# A nanobody against a bacterial response regulator

Target, a bacterial response regulator (possibly one domain of it): MSEQPIDQPNDPSLKQPISIVLIEDNPTDAELTIRALRRGRIGNNIQLLQDGAEALDFLFCRGEYTHRSMRNQPKVILLDLKLPRVSGLEVLRELKSDPRTQMIQLWC

Starting nanobody: DVQLVESGGGLVQPGGSLRLSCAASESISGIPPLAWYRQGPGEQRELVAVIKSDGSTKYADSVKGRFTISRDNAKNMVYLLMSNLRPEDTAVYYCNRKNIYPWGQGTQVTVSS

Residues are numbered sequentially along each chain, not by an antibody scheme. The target site includes a strand (N45 to L48), a helix (E31, I34, R38) and loops carrying Q16, E64, Y65 and H67. The binder's CDR3 lies along the strand, while CDR1 and CDR2 reach the loops. All structures and outcomes here are computed, and none has been tested by experiment.

## CDR3 at the strand and Q16

What does I100L+P102L do in CDR3?

Prediction: It comes out far behind the starting design. Binder I100 packs against target I18 and N45, and binder P102 against target R38, but the variant cannot be placed reliably. Either substitution could be responsible.

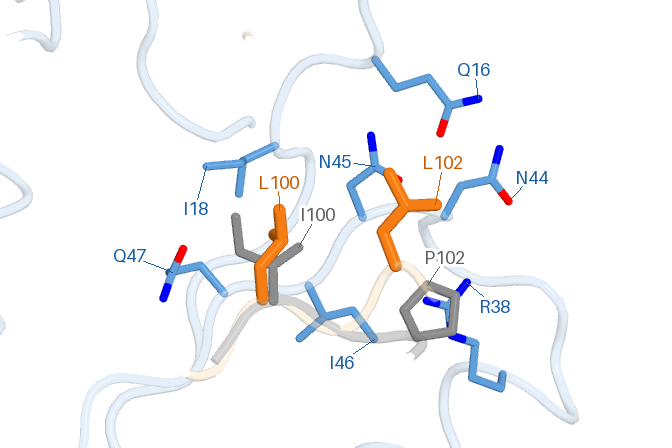
I100L+P102L near target I18, R38 and N45, with old side chains gray, new ones orange and target residues blue. Each close-up shows one of several predicted models, with close polar atoms joined by dashes; a bond that most other predictions lack is treated as absent in the text.

How does G30F+R97Q fare?

Prediction: The computed loss is large, and the binding mode is uncertain. Binder G30, in CDR1, only grazes target P12, whereas binder R97 packs and hydrogen-bonds with target Q16. This round cannot separate added bulk from the loss of arginine.

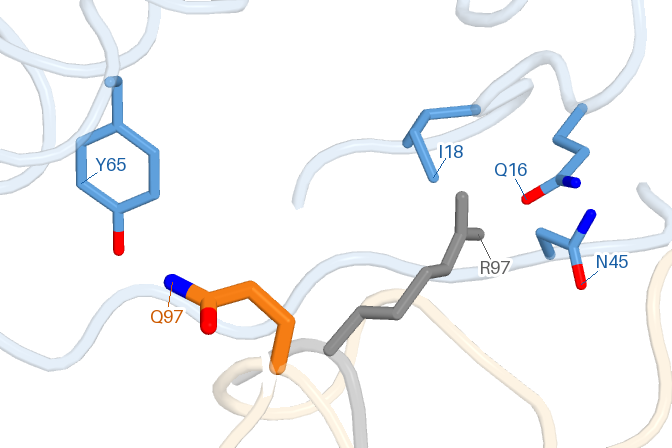
R97Q laid onto the earlier design's pose, near target Q16 and I18.

And R97S alone?

Prediction: Predicted binding is much weaker, with no dependable pose. Serine lacks arginine's charge and is probably too short to reach target Q16.

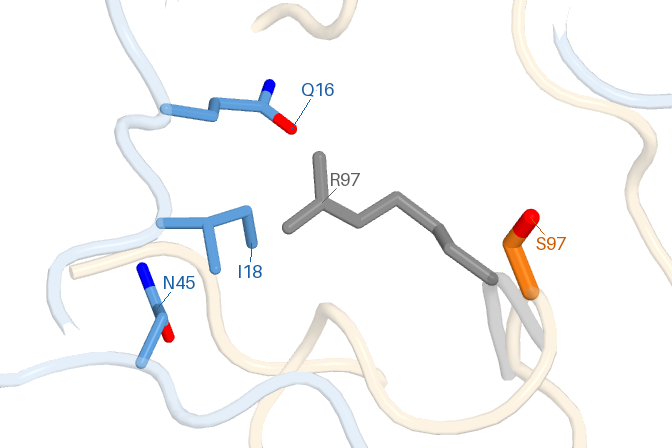
R97S laid onto the earlier design's pose, near target Q16, I18 and N45.

What happens with I100F?

Prediction: It comes out ahead and becomes the current lead. Phenylalanine trades contact with target I18 for packing along N45, I46 and Q47, suggesting that a flat ring suits the strand's surface. The gain comes even though binder K58 and K98 lose salt bridges to target E64, and binder Y101 its hydrogen bond to target E31.

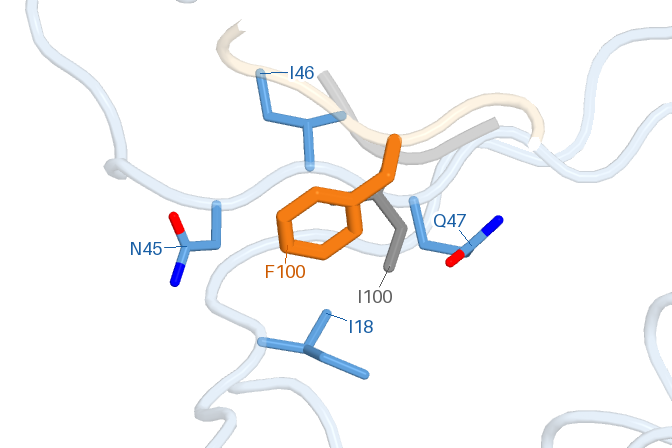
I100F beside target I18, N45, I46 and Q47.

## CDR1 and the helix contact

What follows from S29P+P32S in CDR1?

Prediction: This is a predicted gain, and the pair joins the current lead. Binder position 29 goes from no stable contact to brushing target H67, while position 32 gives up packing on target Y65 and H67 and just grazes E64. Binder K98 gains salt bridges to target E54 and E64, and binder Y101 packs on target L48. Relocating a proline may reshape the loop helpfully, though neither substitution can be credited alone.

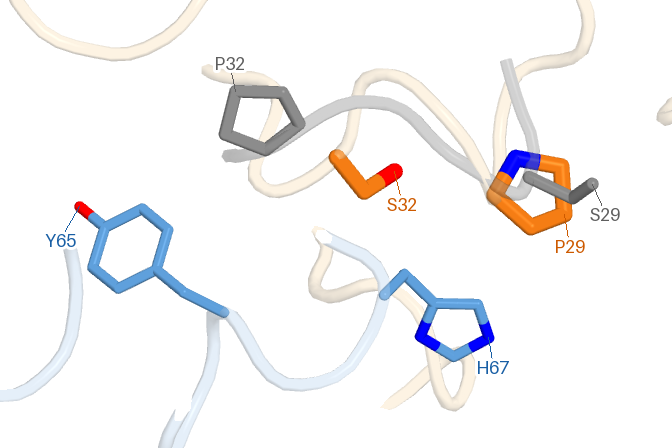
S29P+P32S near target Y65 and H67.

How does P33D+Y101E compare?

Prediction: It falls far behind, without a trustworthy pose. In the current lead, binder P33 packs on target Y65, and binder Y101 on target I34 and L48. Carboxylates plausibly suit neither surface, especially with the acidic target residues E64 and E31 nearby.

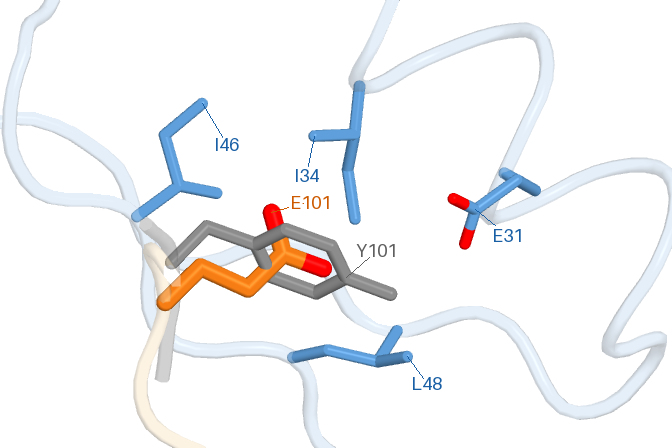
Y101E laid onto the earlier design's pose, near target E31, I34 and L48.

What about Y101L?

Prediction: It is computed to be strongly unfavorable. Leucine keeps the packing on target I34 and the backbone hydrogen bond with I46, but misses L48. Binder R97 and K98 also lose polar contacts, although binder K52 gains a salt bridge to target E64. Tyrosine's longer ring seems needed to span helix and strand.

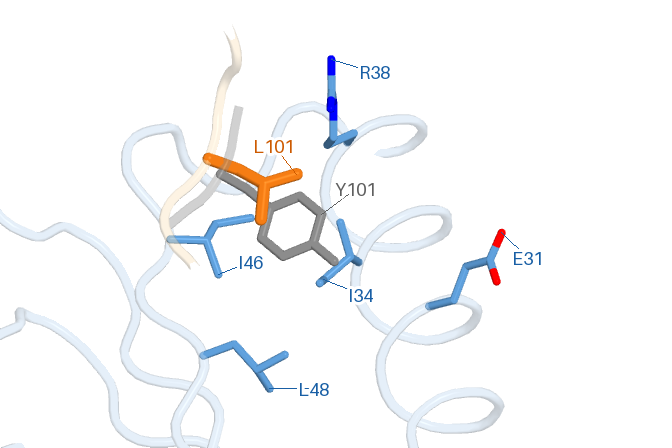
Y101L among target I34, I46 and L48.

## CDR1 against the target loops

What is the effect of I31D?

Prediction: Predicted binding is weaker. Isoleucine packs on target Q16, whereas aspartate turns to target H67. Binder V2 and R97 lose their contacts with target Q16, and binder P33 leaves target Y65, so the charge may displace the loop.

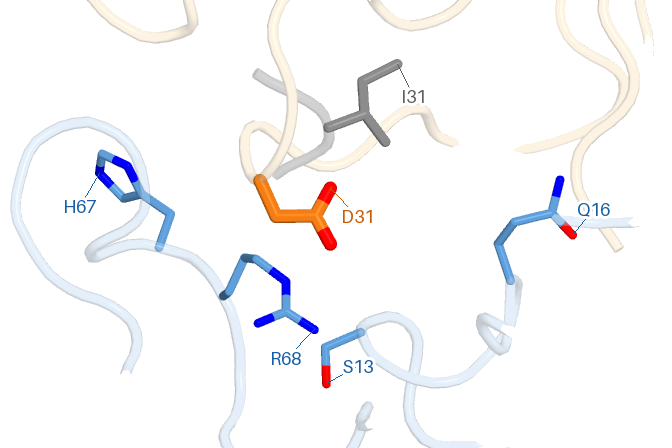
I31D near target Q16 and H67.

Where does G30S land?

Prediction: It is about level with the current lead and is not kept. Glycine grazes target Q16 and serine packs on target P12, a new contact that apparently adds little.

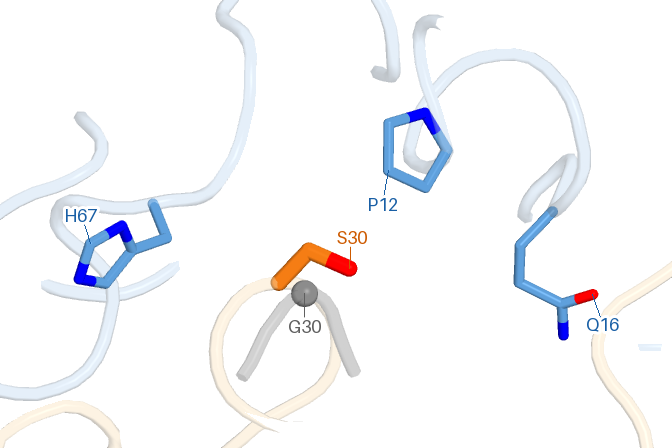
G30S near target P12, Q16 and H67.

What does P33G bring?

Prediction: It brings a large predicted loss. Glycine cannot replace proline's packing on target Y65 and probably loosens the loop. Binder V2 also leaves target Q16, and binder K98 loses its salt bridge to target E64.

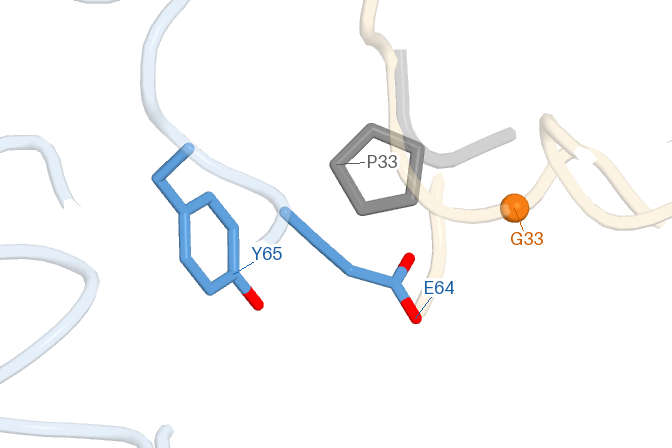
P33G beside target E64 and Y65.

## CDR3 along the strand, with its CDR1 neighbors

How does R97E perform?

Prediction: It comes out far behind, and its placement is unreliable. The substitution removes the arginine that hydrogen-bonds to target Q16, and the reversed charge may be repelled by target E54.

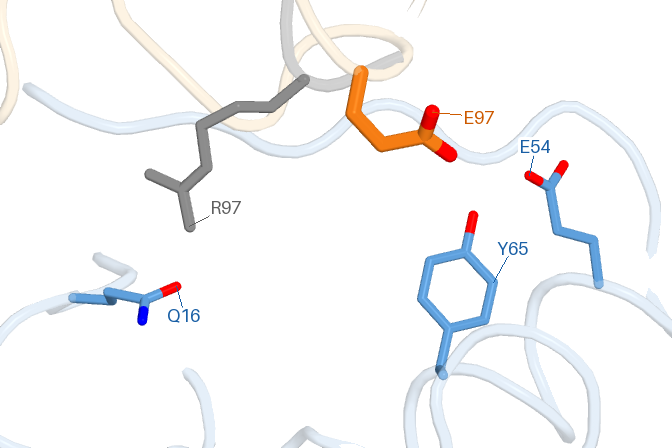
R97E laid onto the earlier design's pose, near target Q16, E54 and Y65.

What comes of P29S+N99Y?

Prediction: Predicted binding is far weaker. Binder position 29 shifts its light contact from target H67 to P12. At binder position 99, tyrosine keeps the backbone bond and packing with target L48, but only packs on Q50 where asparagine hydrogen-bonds. Binder Y101 gains a backbone bond with target N45. The missing Q50 bond, the missing proline or both may explain the loss.

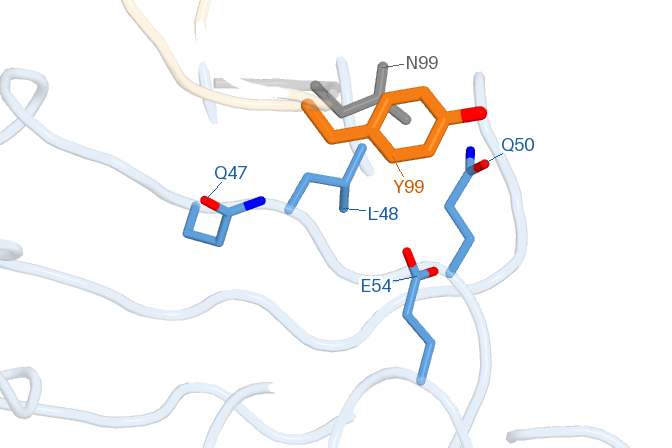
N99Y beside target Q47, L48 and Q50.

And S32A+R97N?

Prediction: The pair is computed to be very unfavorable, with no credible pose. Binder S32 has only a faint contact with target E64, while binder R97 bonds to target Q16. Earlier rounds point to the arginine, though alanine's share is unknown.

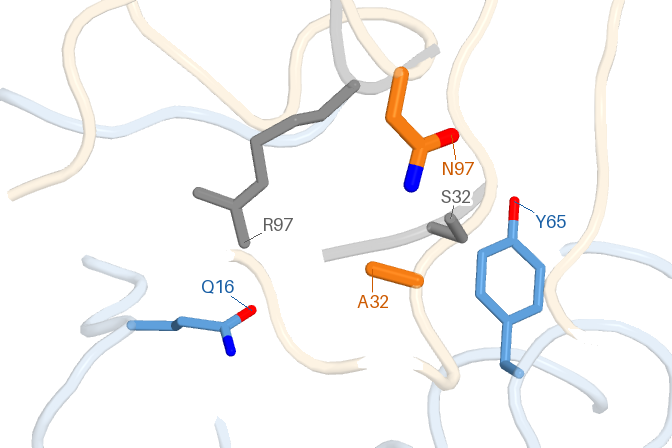
S32A+R97N laid onto the earlier design's pose, near target Q16 and Y65.

What results from G30S+F100I?

Prediction: The predicted loss is large. Serine grazes target P12 rather than Q16, and isoleucine regains target I18 but loses I46. Among other shifts, binder P33 moves from target Y65 to H67. Since G30S alone is neutral, losing the phenylalanine ring is the likely cause.

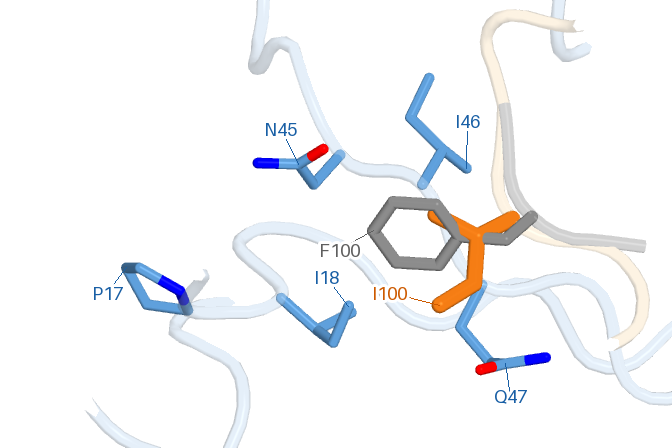
F100I beside target I18, N45, I46 and Q47.

How does N99V compare?

Prediction: It trails far behind and cannot be positioned with confidence. Valine's side chain cannot hydrogen-bond to target Q50, and its branching may disturb the backbone pairing with target L48.

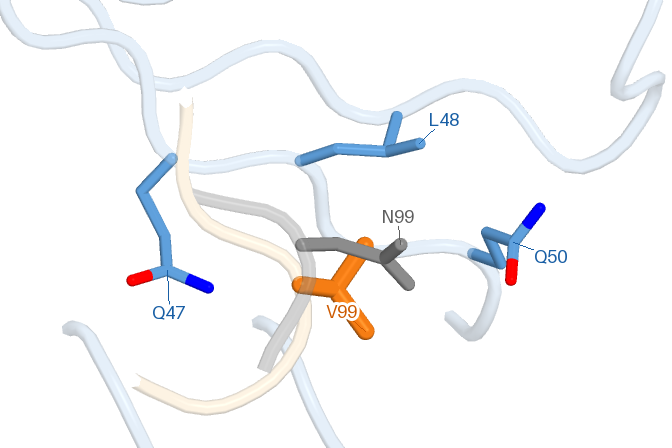
N99V near target Q47, L48 and Q50.

## CDR1 beside Y65 and H67

What happens with P33S?

Prediction: It comes out behind. Serine makes no lasting contact where proline packs on target Y65. Binder K98 loses its salt bridges and binder Y101 its packing on target L48, suggesting that proline also helps seat CDR3.

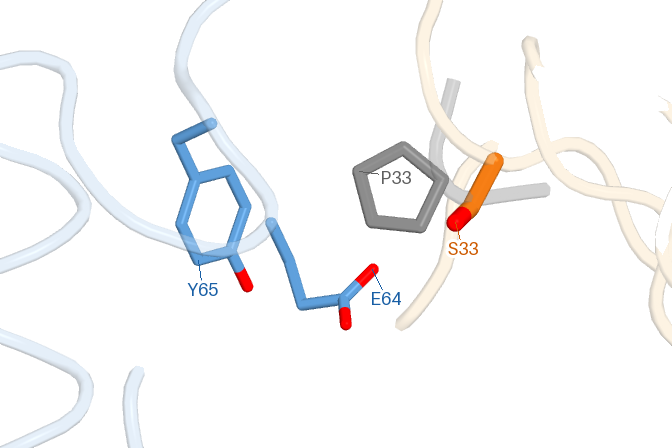
P33S beside target E64 and Y65.

What does G30Q+I31L do?

Prediction: Predicted binding is stronger, and this becomes the current lead. Binder position 30 goes from grazing target Q16 to a backbone-mediated hydrogen bond with target H67, while leucine touches Q16 more lightly than isoleucine. Binder Y101 gains a backbone bond with target N45, but binder R97 loses its bond to target Q16 and binder K98 its salt bridges. The new bonds may outweigh those losses, and neither substitution is tested alone.

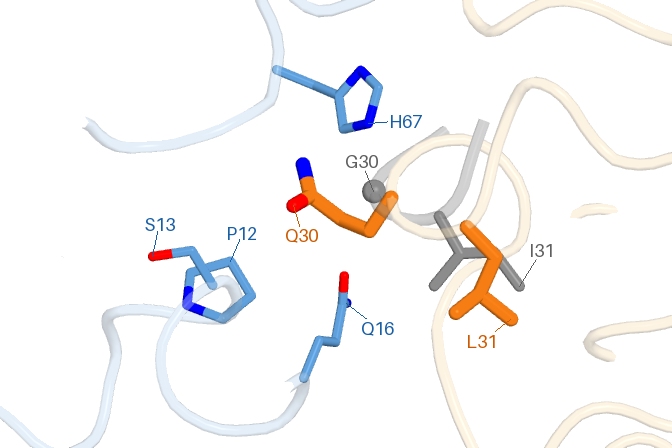
G30Q+I31L near target P12, Q16 and H67.

## The whole interface

The best design carries S29P+G30Q+I31L+P32S+I100F. It comes out far ahead of the start in the prediction, with a confidently modelled interface.

Final nanobody: DVQLVESGGGLVQPGGSLRLSCAASESIPQLSPLAWYRQGPGEQRELVAVIKSDGSTKYADSVKGRFTISRDNAKNMVYLLMSNLRPEDTAVYYCNRKNFYPWGQGTQVTVSS

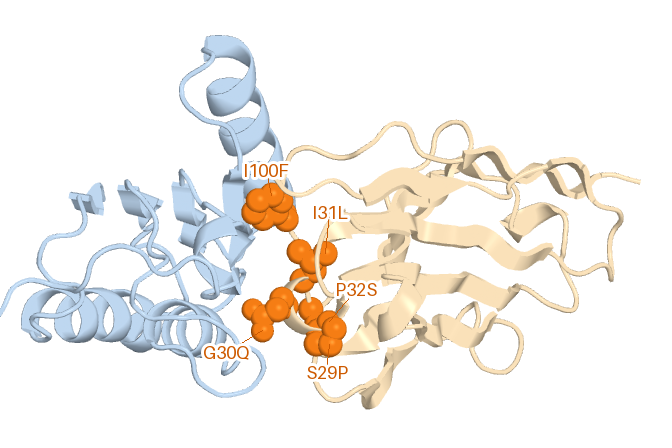
The final complex, with the target pale blue, the binder pale orange and side chains that differ from the start as orange spheres.

## What this target wants

The predictions favor a CDR3 whose backbone pairs with the target strand from N45 to L48. They favor asparagine at binder position 99 to bond with target Q50, phenylalanine at 100 to lie along the strand, and tyrosine at 101 to reach target I34. Aliphatic replacements at these positions fare poorly. Arginine is preferred at binder position 97, although its bond to target Q16 is absent from the best design, so that contact cannot be the whole reason.

In CDR1, the predictions favor P33 against target Y65, and the combination of P29, Q30, L31 and S32, which forms backbone-mediated bonds to target H67. They disfavor glycine or serine at binder position 33, and acidic residues at 31 and 97. Salt bridges to target E64 come and go among the improved designs, so packing and backbone pairing appear to be the better guides.